# Reading a minibinder's interface with ferritin

The target is ferritin from Bacteroidota.

Target sequence: MRIFTQPKKRKAMLSKNMESALNAQIRIEAESSQVYLAMASFAETQGFEGVSLFMYMHSDEERQHMLKFVKYINERGGHATISELSKPPLEYGSIKEMFQNLFDHEVKVSKSINDLVHISLQEQDYATHNFLQWYVAEQIEEEALARTILDKINLIGDDKGGLYLFDRDVQAITVQPSTASPAQ

Starting binder and first template: MRTDLTDEEIRFLGRKFRKLLLILVLRASSGPGRRLSADQLARQRARYAPYLDQFGAFVAANPGRLRNPYVRFLRELVRRIDRLFEEMEREARQ

Modelled complex:
């Protein structure tokens, strides 16, 4: 009967190149979480409670994206590394400028995910390729959401009443019952 | 298709449904030139169908889980999504 845990270190099933690229992506996802948290804080100071809650939700999601990479690298016998993060901007301008920034950021993340897919195919690392398809699908959805929001904001323009209603709509959709939890 | 879901999987579906609902609400309230075409609506349905089907199968196989307020909340989100799709598809055929 084996009652002792096995040593954590095992033969890595990732190349050094793939492991390094995946670890760089951990930083990218973590920085996304930090940027969205900074946007949430800024939106709150600007009186946009709905946008703030939306950005808090996105910050949490990006943290989960980061953790999924961490777990994958470790499961494949690599060593997920937690590195220094860049300081996010303090201000994000108008709501339009903020969501333009968000869209541009999601496009950059999409490119970084595509670069990982490219490496996995070059190295015939089909397990990693399969793992990455989840992120490919996520990025398509995130880009579509960001574009939909920008299209709406561009239609509203400088109409303060329109921006108020937009913020209220976002708030109503983003908030979930505070007492509801799958664990209950 | 798996018919039971972990708490984390249920939360993930909740985030998906809220994102889809936001897209539909924002497009439905836009002017005629900004609304989704029938083809665009079909693509949205296809993109989210796996998640909607997974939740449907989960509820069908686990009706007792509807005692949980969060599961009921997700069911209401799905019902709102279905209603919006139907309305927008009708409008797209005009």
């Amino acid at each position: 009967m084996r009652i002792f845990t096995q040593p954590k270190k095992r033969k890595a099933m990732l190349s050094k190149n793939m492991e390094s690229a995946l670890n760089a992506q951990i930083r990218i996802e973590a920085e996304s979480s930090q940027v969205y948290l900074a946007m949430a804080s800024f939106a709150e100071t600007q009186g946009f409670e709905g946008v703030s809650l939306f950005m808090y939700m996105h910050s949490d999601e990006e943290r989960q994206h980061m953790l999924k990479f961490v777990k994958y690298i470790n499961e494949r016998g690599g060593h997920a590394t937690i590195s220094e993060l860049s300081k996010p901007p303090l201000e994000y301008g108008s709501i339009k400028e903020m969501f333009q920034n968000l869209f541009d950021h999601e496009v950059k993340v999409s490119k970084s995910i595509n670069d990982l897919v490219h490496i996995s195919l070059q190295e015939q690392d089909y397990a990693t390729h399969n793992f990455l398809q989840w992120y490919v699908a996520e990025q398509i959805e995130e880009e579509a959401l960001a574009r939909t929001i920008l299209d709406k904001i561009n239609l509203i323009g400088d109409d303060k009443g329109g921006l108020y209603l937009f913020d209220r709509d976002v708030q109503a959709i983003t908030v979930q019952p505070s007492t509801a939890s799958p664990a209950q | 298709m798996r018919t039971d879901l972990t708490d984390e999987e249920i939360r993930f579906l909740g985030r998906k449904f809220r994102k889809l609902l936001l897209i539909l609400v924002l497009r439905a309230s836009s002017g005629p030139g900004r609304r989704l075409s029938a083809d665009q609506l079909a693509r949205q349905r296809a993109r989210y169908a796996p998640y909607l089907d997974q939740f449907g199968a989960f509820v069908a196989a686990n009706p007792g889980r509807l005692r949980n307020p969060y599961v009921r909340f997700l069911r209401e989100l799905v019902r709102r999504i279905d209603r919006l799709f139907e309305e927008m598809e009708r409008e797209a055929r005009q």

Every structure and binding outcome here comes from computation, not measurement.

## Around helix 1

Problem: Would the binder substitution Asn68→Met improve binding?

Solution: Probably not; predicted binding looks unchanged. The loop residue Asn68 hydrogen-bonds to the backbone of target Ser181 and Pro182, whereas methionine makes no lasting contact. Those bonds appear dispensable, and the template stays.

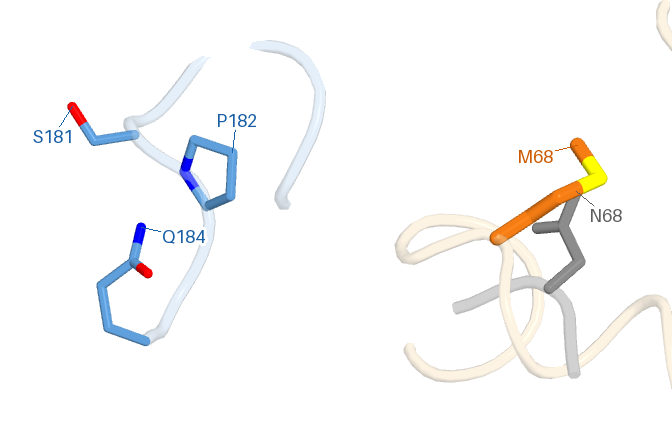
Asn68→Met, with the old side chain gray, the new one orange, and target Ser181, Pro182 and Gln184 blue. Here and below, any dashes link polar atoms that lie close in one sampled model; a bond that most other predictions lack is treated as absent in the text.

Problem: Tighter or looser binding after Tyr48→Phe in helix 2?

Solution: Neither, really, by prediction. Tyrosine rests against target Glu141, while phenylalanine, lacking the hydroxyl, only grazes it.

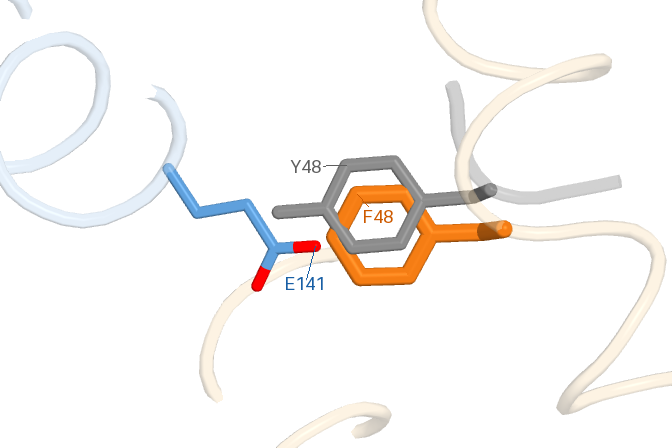
Tyr48→Phe beside target Glu141.

Problem: Is the loop substitution Gly33→Ala likely to harm binding?

Solution: No, it is predicted to help, and it joins the template. Neither residue touches the target steadily, so direct contacts do not explain the gain. Alanine may restrain a flexible loop.

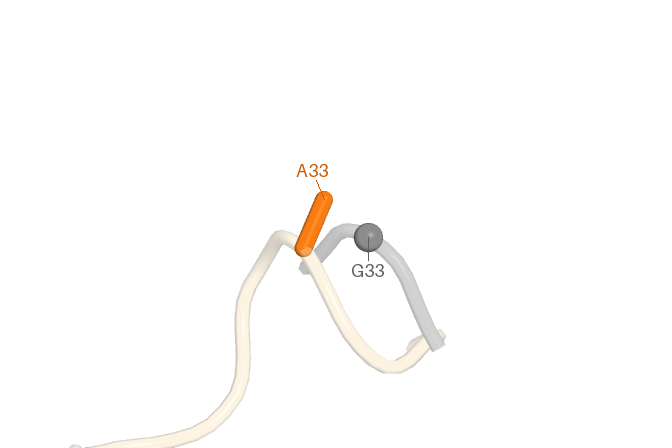
Gly33→Ala, with no target residue near enough to draw.

## Along helix 1

Problem: Is the Lys19→Ala variant expected to keep, gain or lose binding?

Solution: It is expected to lose binding. Lys19 forms salt bridges with target Glu61 and Glu142 and lies against Met57 and Leu145. Alanine merely brushes Leu145, suggesting that charge, reach or both matter here.

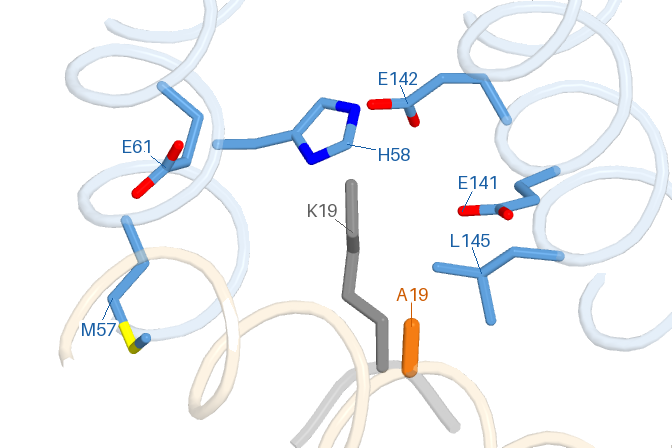
Lys19→Ala among target Met57, His58, Glu61, Glu141, Glu142 and Leu145.

Problem: Does Lys16→Gln leave binding increased, decreased or unchanged?

Solution: Greatly decreased, in the prediction. Lys16 pairs with target Glu138 and Glu141, and neutral glutamine cannot form such salt bridges. That is a plausible cause, although the variant cannot be placed reliably on the target.

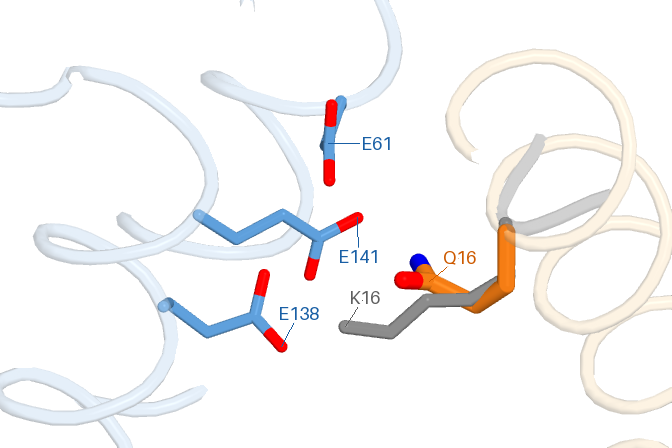
Lys16→Gln laid onto the template's pose, with target Glu61, Glu138 and Glu141.

Problem: Would Arg27→Leu make the binder better?

Solution: Probably not; modelled binding looks worse. Arginine lies against target Thr148, hydrogen-bonds to it and forms a salt bridge with Asp151. Leucine keeps only the packing, which apparently cannot replace the polar contacts.

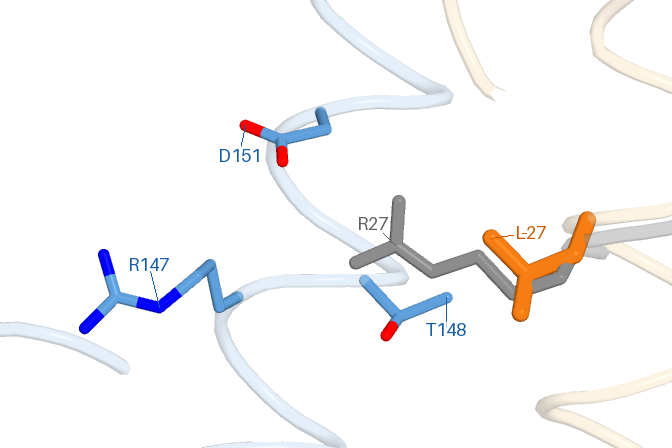
Arg27→Leu near target Arg147, Thr148 and Asp151.

Problem: Tighter or looser binding after Arg27→Thr?

Solution: Looser, by prediction. Threonine has a hydroxyl, but it scarcely reaches target Thr148 and has no charge to offer Asp151. Polarity alone seems insufficient.

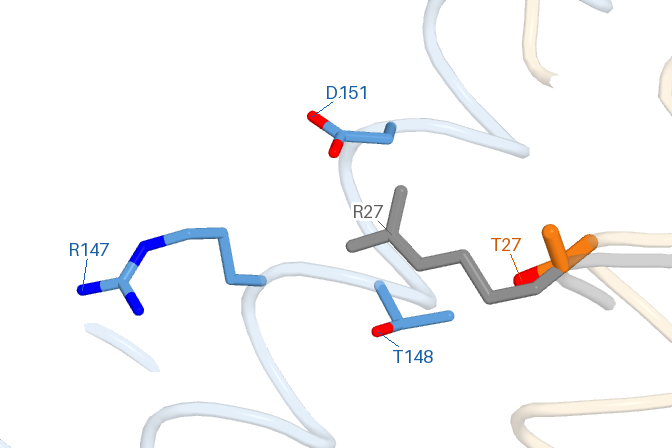
Arg27→Thr with target Arg147, Thr148 and Asp151.

Problem: Is Leu26→Tyr likely to harm binding?

Solution: Yes, it is predicted to be harmful. Leucine nestles against target Thr148, Ile149 and Phe166. Tyrosine trades Thr148 for Lys152 and Val170 and hydrogen-bonds to the Phe166 backbone, while binder Ser29 loses its backbone bond to target Lys152. Despite its new contacts, the larger ring may disturb the local fit.

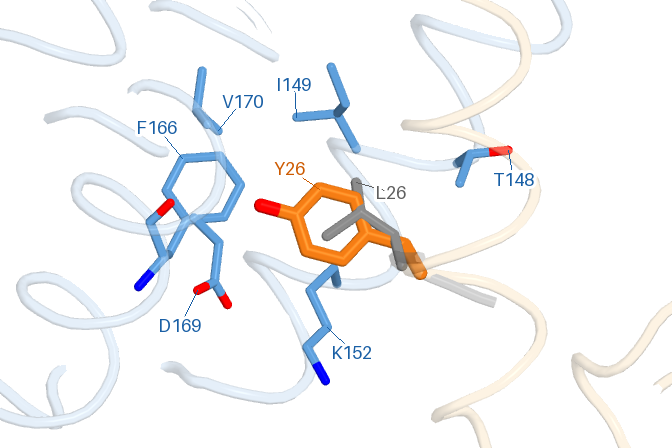
Leu26→Tyr among target Thr148, Ile149, Lys152, Phe166, Asp169 and Val170.

Problem: Should we expect Arg27→Asn to keep, gain or lose binding?

Solution: A loss is expected. Asparagine only skims target Thr148, giving up both the hydrogen bond and the Asp151 salt bridge. All three replacements are shorter and uncharged, which may explain their shared result. The template keeps Arg27.

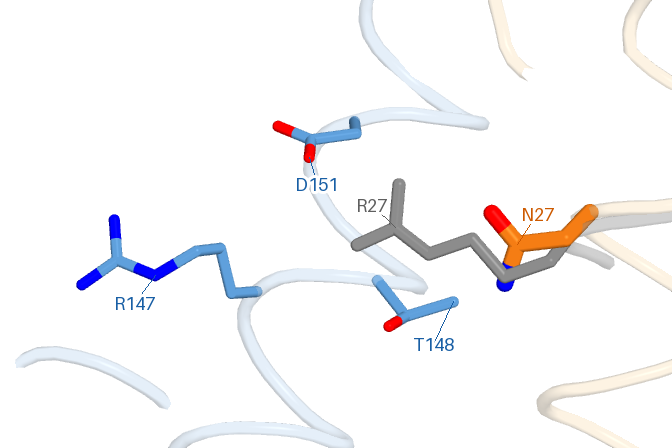
Arg27→Asn beside target Arg147, Thr148 and Asp151.

Problem: Is binding increased, decreased or unchanged by Ser29→Glu?

Solution: Essentially unchanged, as computed. Serine's hydrogen bonds to target Lys152 give way to a salt bridge, but the new carboxylate also sits near target Asp169. Repulsion and lost bonds may cancel the attraction.

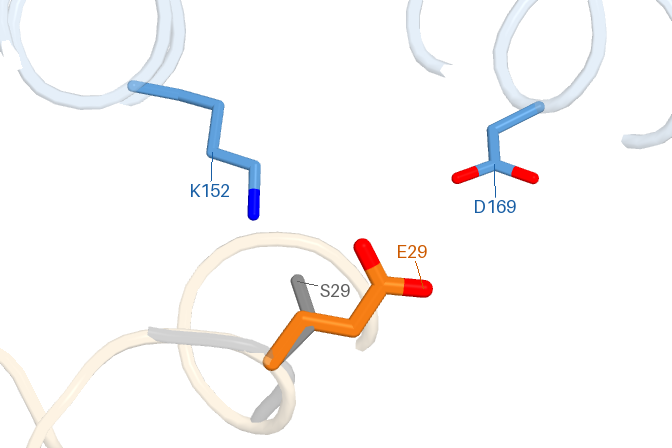
Ser29→Glu with target Lys152 and Asp169.

Problem: Would Arg11→Lys make the binder better?

Solution: Probably not; predicted binding looks much the same. Both long, positive side chains lean on target Pro182, so arginine's particular shape seems unnecessary.

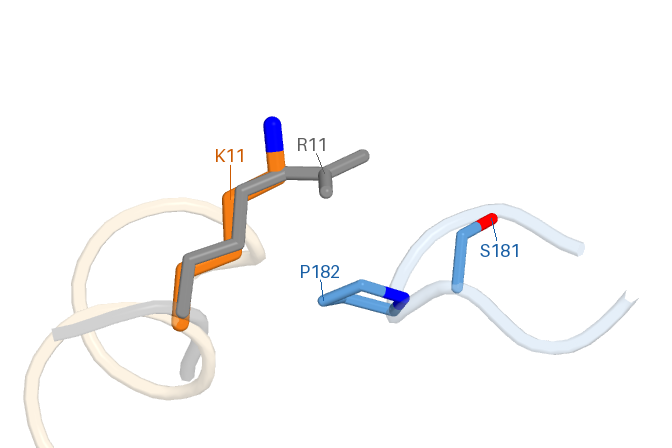
Arg11→Lys near target Ser181 and Pro182.

## Helix 2 and the preceding loop

Problem: Tighter or looser binding after Gln54→Arg in helix 2?

Solution: Neither, in the prediction. Position 54 makes no steady target contact in either form. Binder Arg34 loses its salt bridge to target Asp151 at no evident cost. The template still carries only Gly33→Ala.

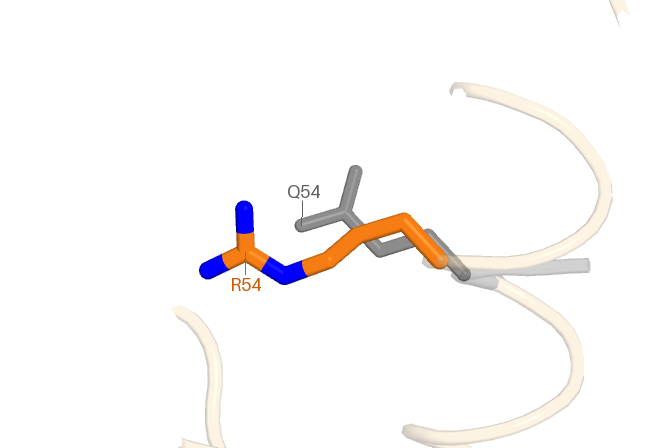
Gln54→Arg, with no target residue close enough to show.

Problem: Is the loop substitution Arg34→Leu likely to harm binding?

Solution: No, it is predicted to be beneficial, and it enters the template. Leucine gives up the salt bridge to target Asp151 but still touches that residue, adding Lys152 and Leu155. Target Lys152 also gains a hydrogen bond from binder Ser30 while losing one to the Ser29 backbone. Nonpolar packing seems to suit this patch better than a charge pair.

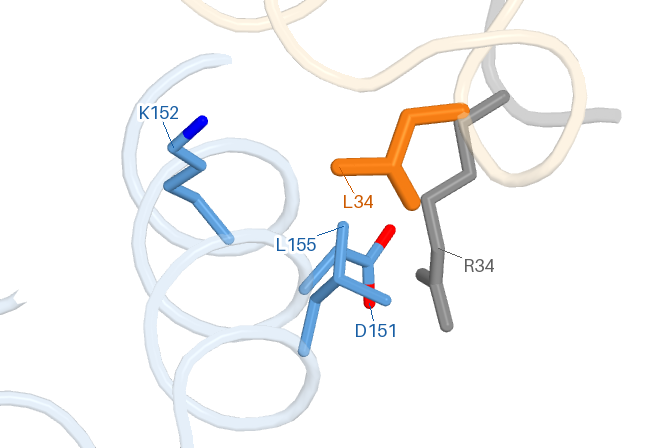
Arg34→Leu against target Asp151, Lys152 and Leu155.

## Around target Glu141

Problem: Is Lys16→Ile in helix 1 expected to keep, gain or lose binding?

Solution: A large loss is expected. In this template Lys16 forms a salt bridge with target Glu138, and the isoleucine variant has no dependable modelled placement. Polar and nonpolar replacements both fare badly, which points to the missing positive charge.

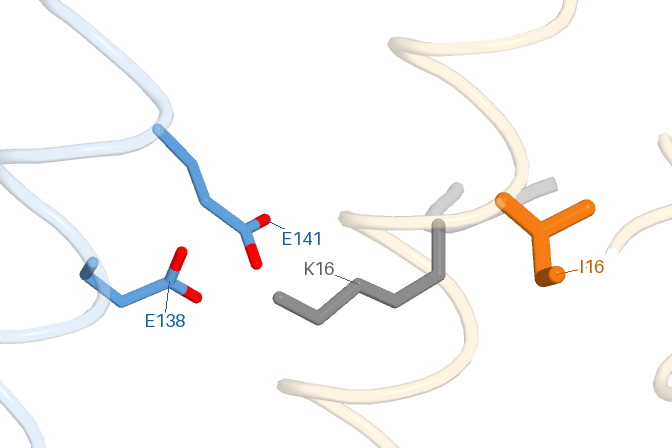
Lys16→Ile with target Glu138 and Glu141.

Problem: How would you classify binding after Arg47→Phe in helix 2: increased, decreased or unchanged?

Solution: Increased, by prediction, and the template takes this substitution. Arginine rests on target Glu141 without forming a salt bridge, whereas phenylalanine covers Ala137 and Ile140 as well. Binder Lys19 also gains a salt bridge to target Glu141. Burying more nonpolar surface plausibly contributes to the gain.

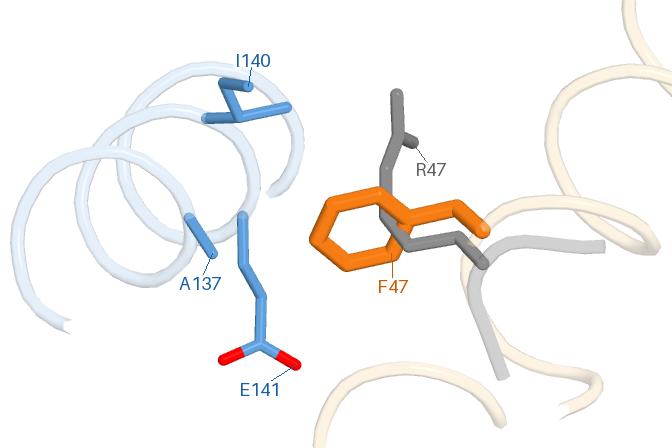
Arg47→Phe against target Ala137, Ile140 and Glu141.

## Near the target's tail

Problem: Would Arg18→Gln in helix 1 make the binder better?

Solution: Probably not; computed binding looks unchanged in this trial. A hydrogen bond to target Gln176 is exchanged for bonds to the backbone of Ile173 and Thr174, apparently an even trade. The template keeps arginine.

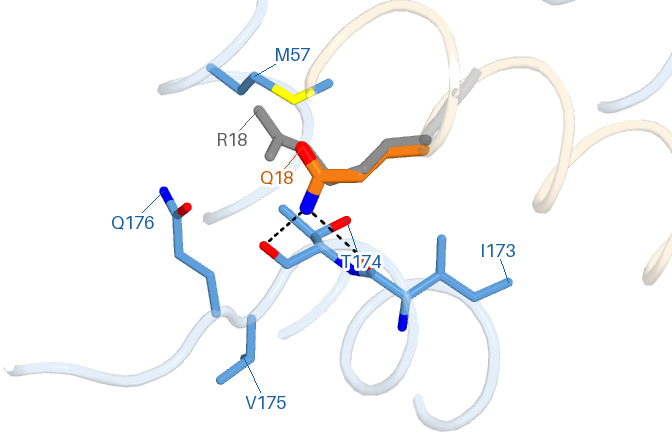
Arg18→Gln among target Met57, Ile173, Thr174, Val175 and Gln176.

## The whole interface

The best design combines Gly33→Ala, Arg34→Leu and Arg47→Phe, and is predicted to bind far better than the starting binder.

Its sequence: MRTDLTDEEIRFLGRKFRKLLLILVLRASSGPALRLSADQLARQRAFYAPYLDQFGAFVAANPGRLRNPYVRFLRELVRRIDRLFEEMEREARQ

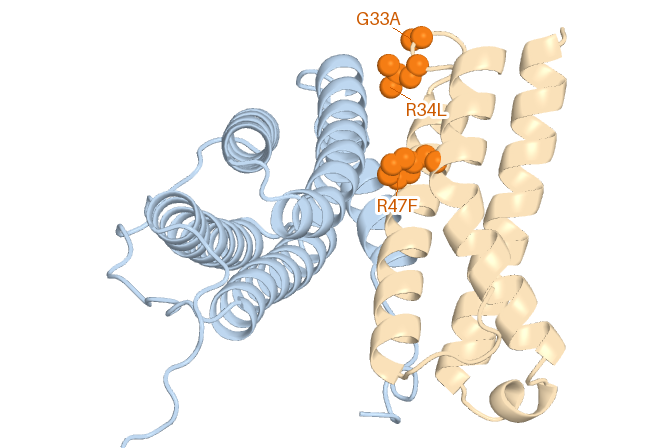
The final complex, with the target pale blue, the binder pale orange, and binder Ala33, Leu34 and Phe47 as orange spheres.

The predictions favor long, positive side chains where binder helix 1 meets acidic target residues: Lys16 above all, at Glu138 and Glu141, then Lys19 at Glu61, Glu141 and Glu142, and Arg27 at Asp151. Leucine is preferred to the bulkier tyrosine at binder position 26. Binder Leu22 and Ile23 extend that nonpolar face over target Leu145, although no trial tests them.

Beside this helix, the predictions favor nonpolar binder residues: Phe47 over target Ala137 and Ile140, and Leu34 and Ala33, which both touch target Leu155 in the final complex. Binder positions 11, 18, 29, 48, 54 and 68 tolerate the substitutions tried without benefiting. The changes to avoid are a large ring at position 26 and shorter, neutral side chains at 16, 19 or 27.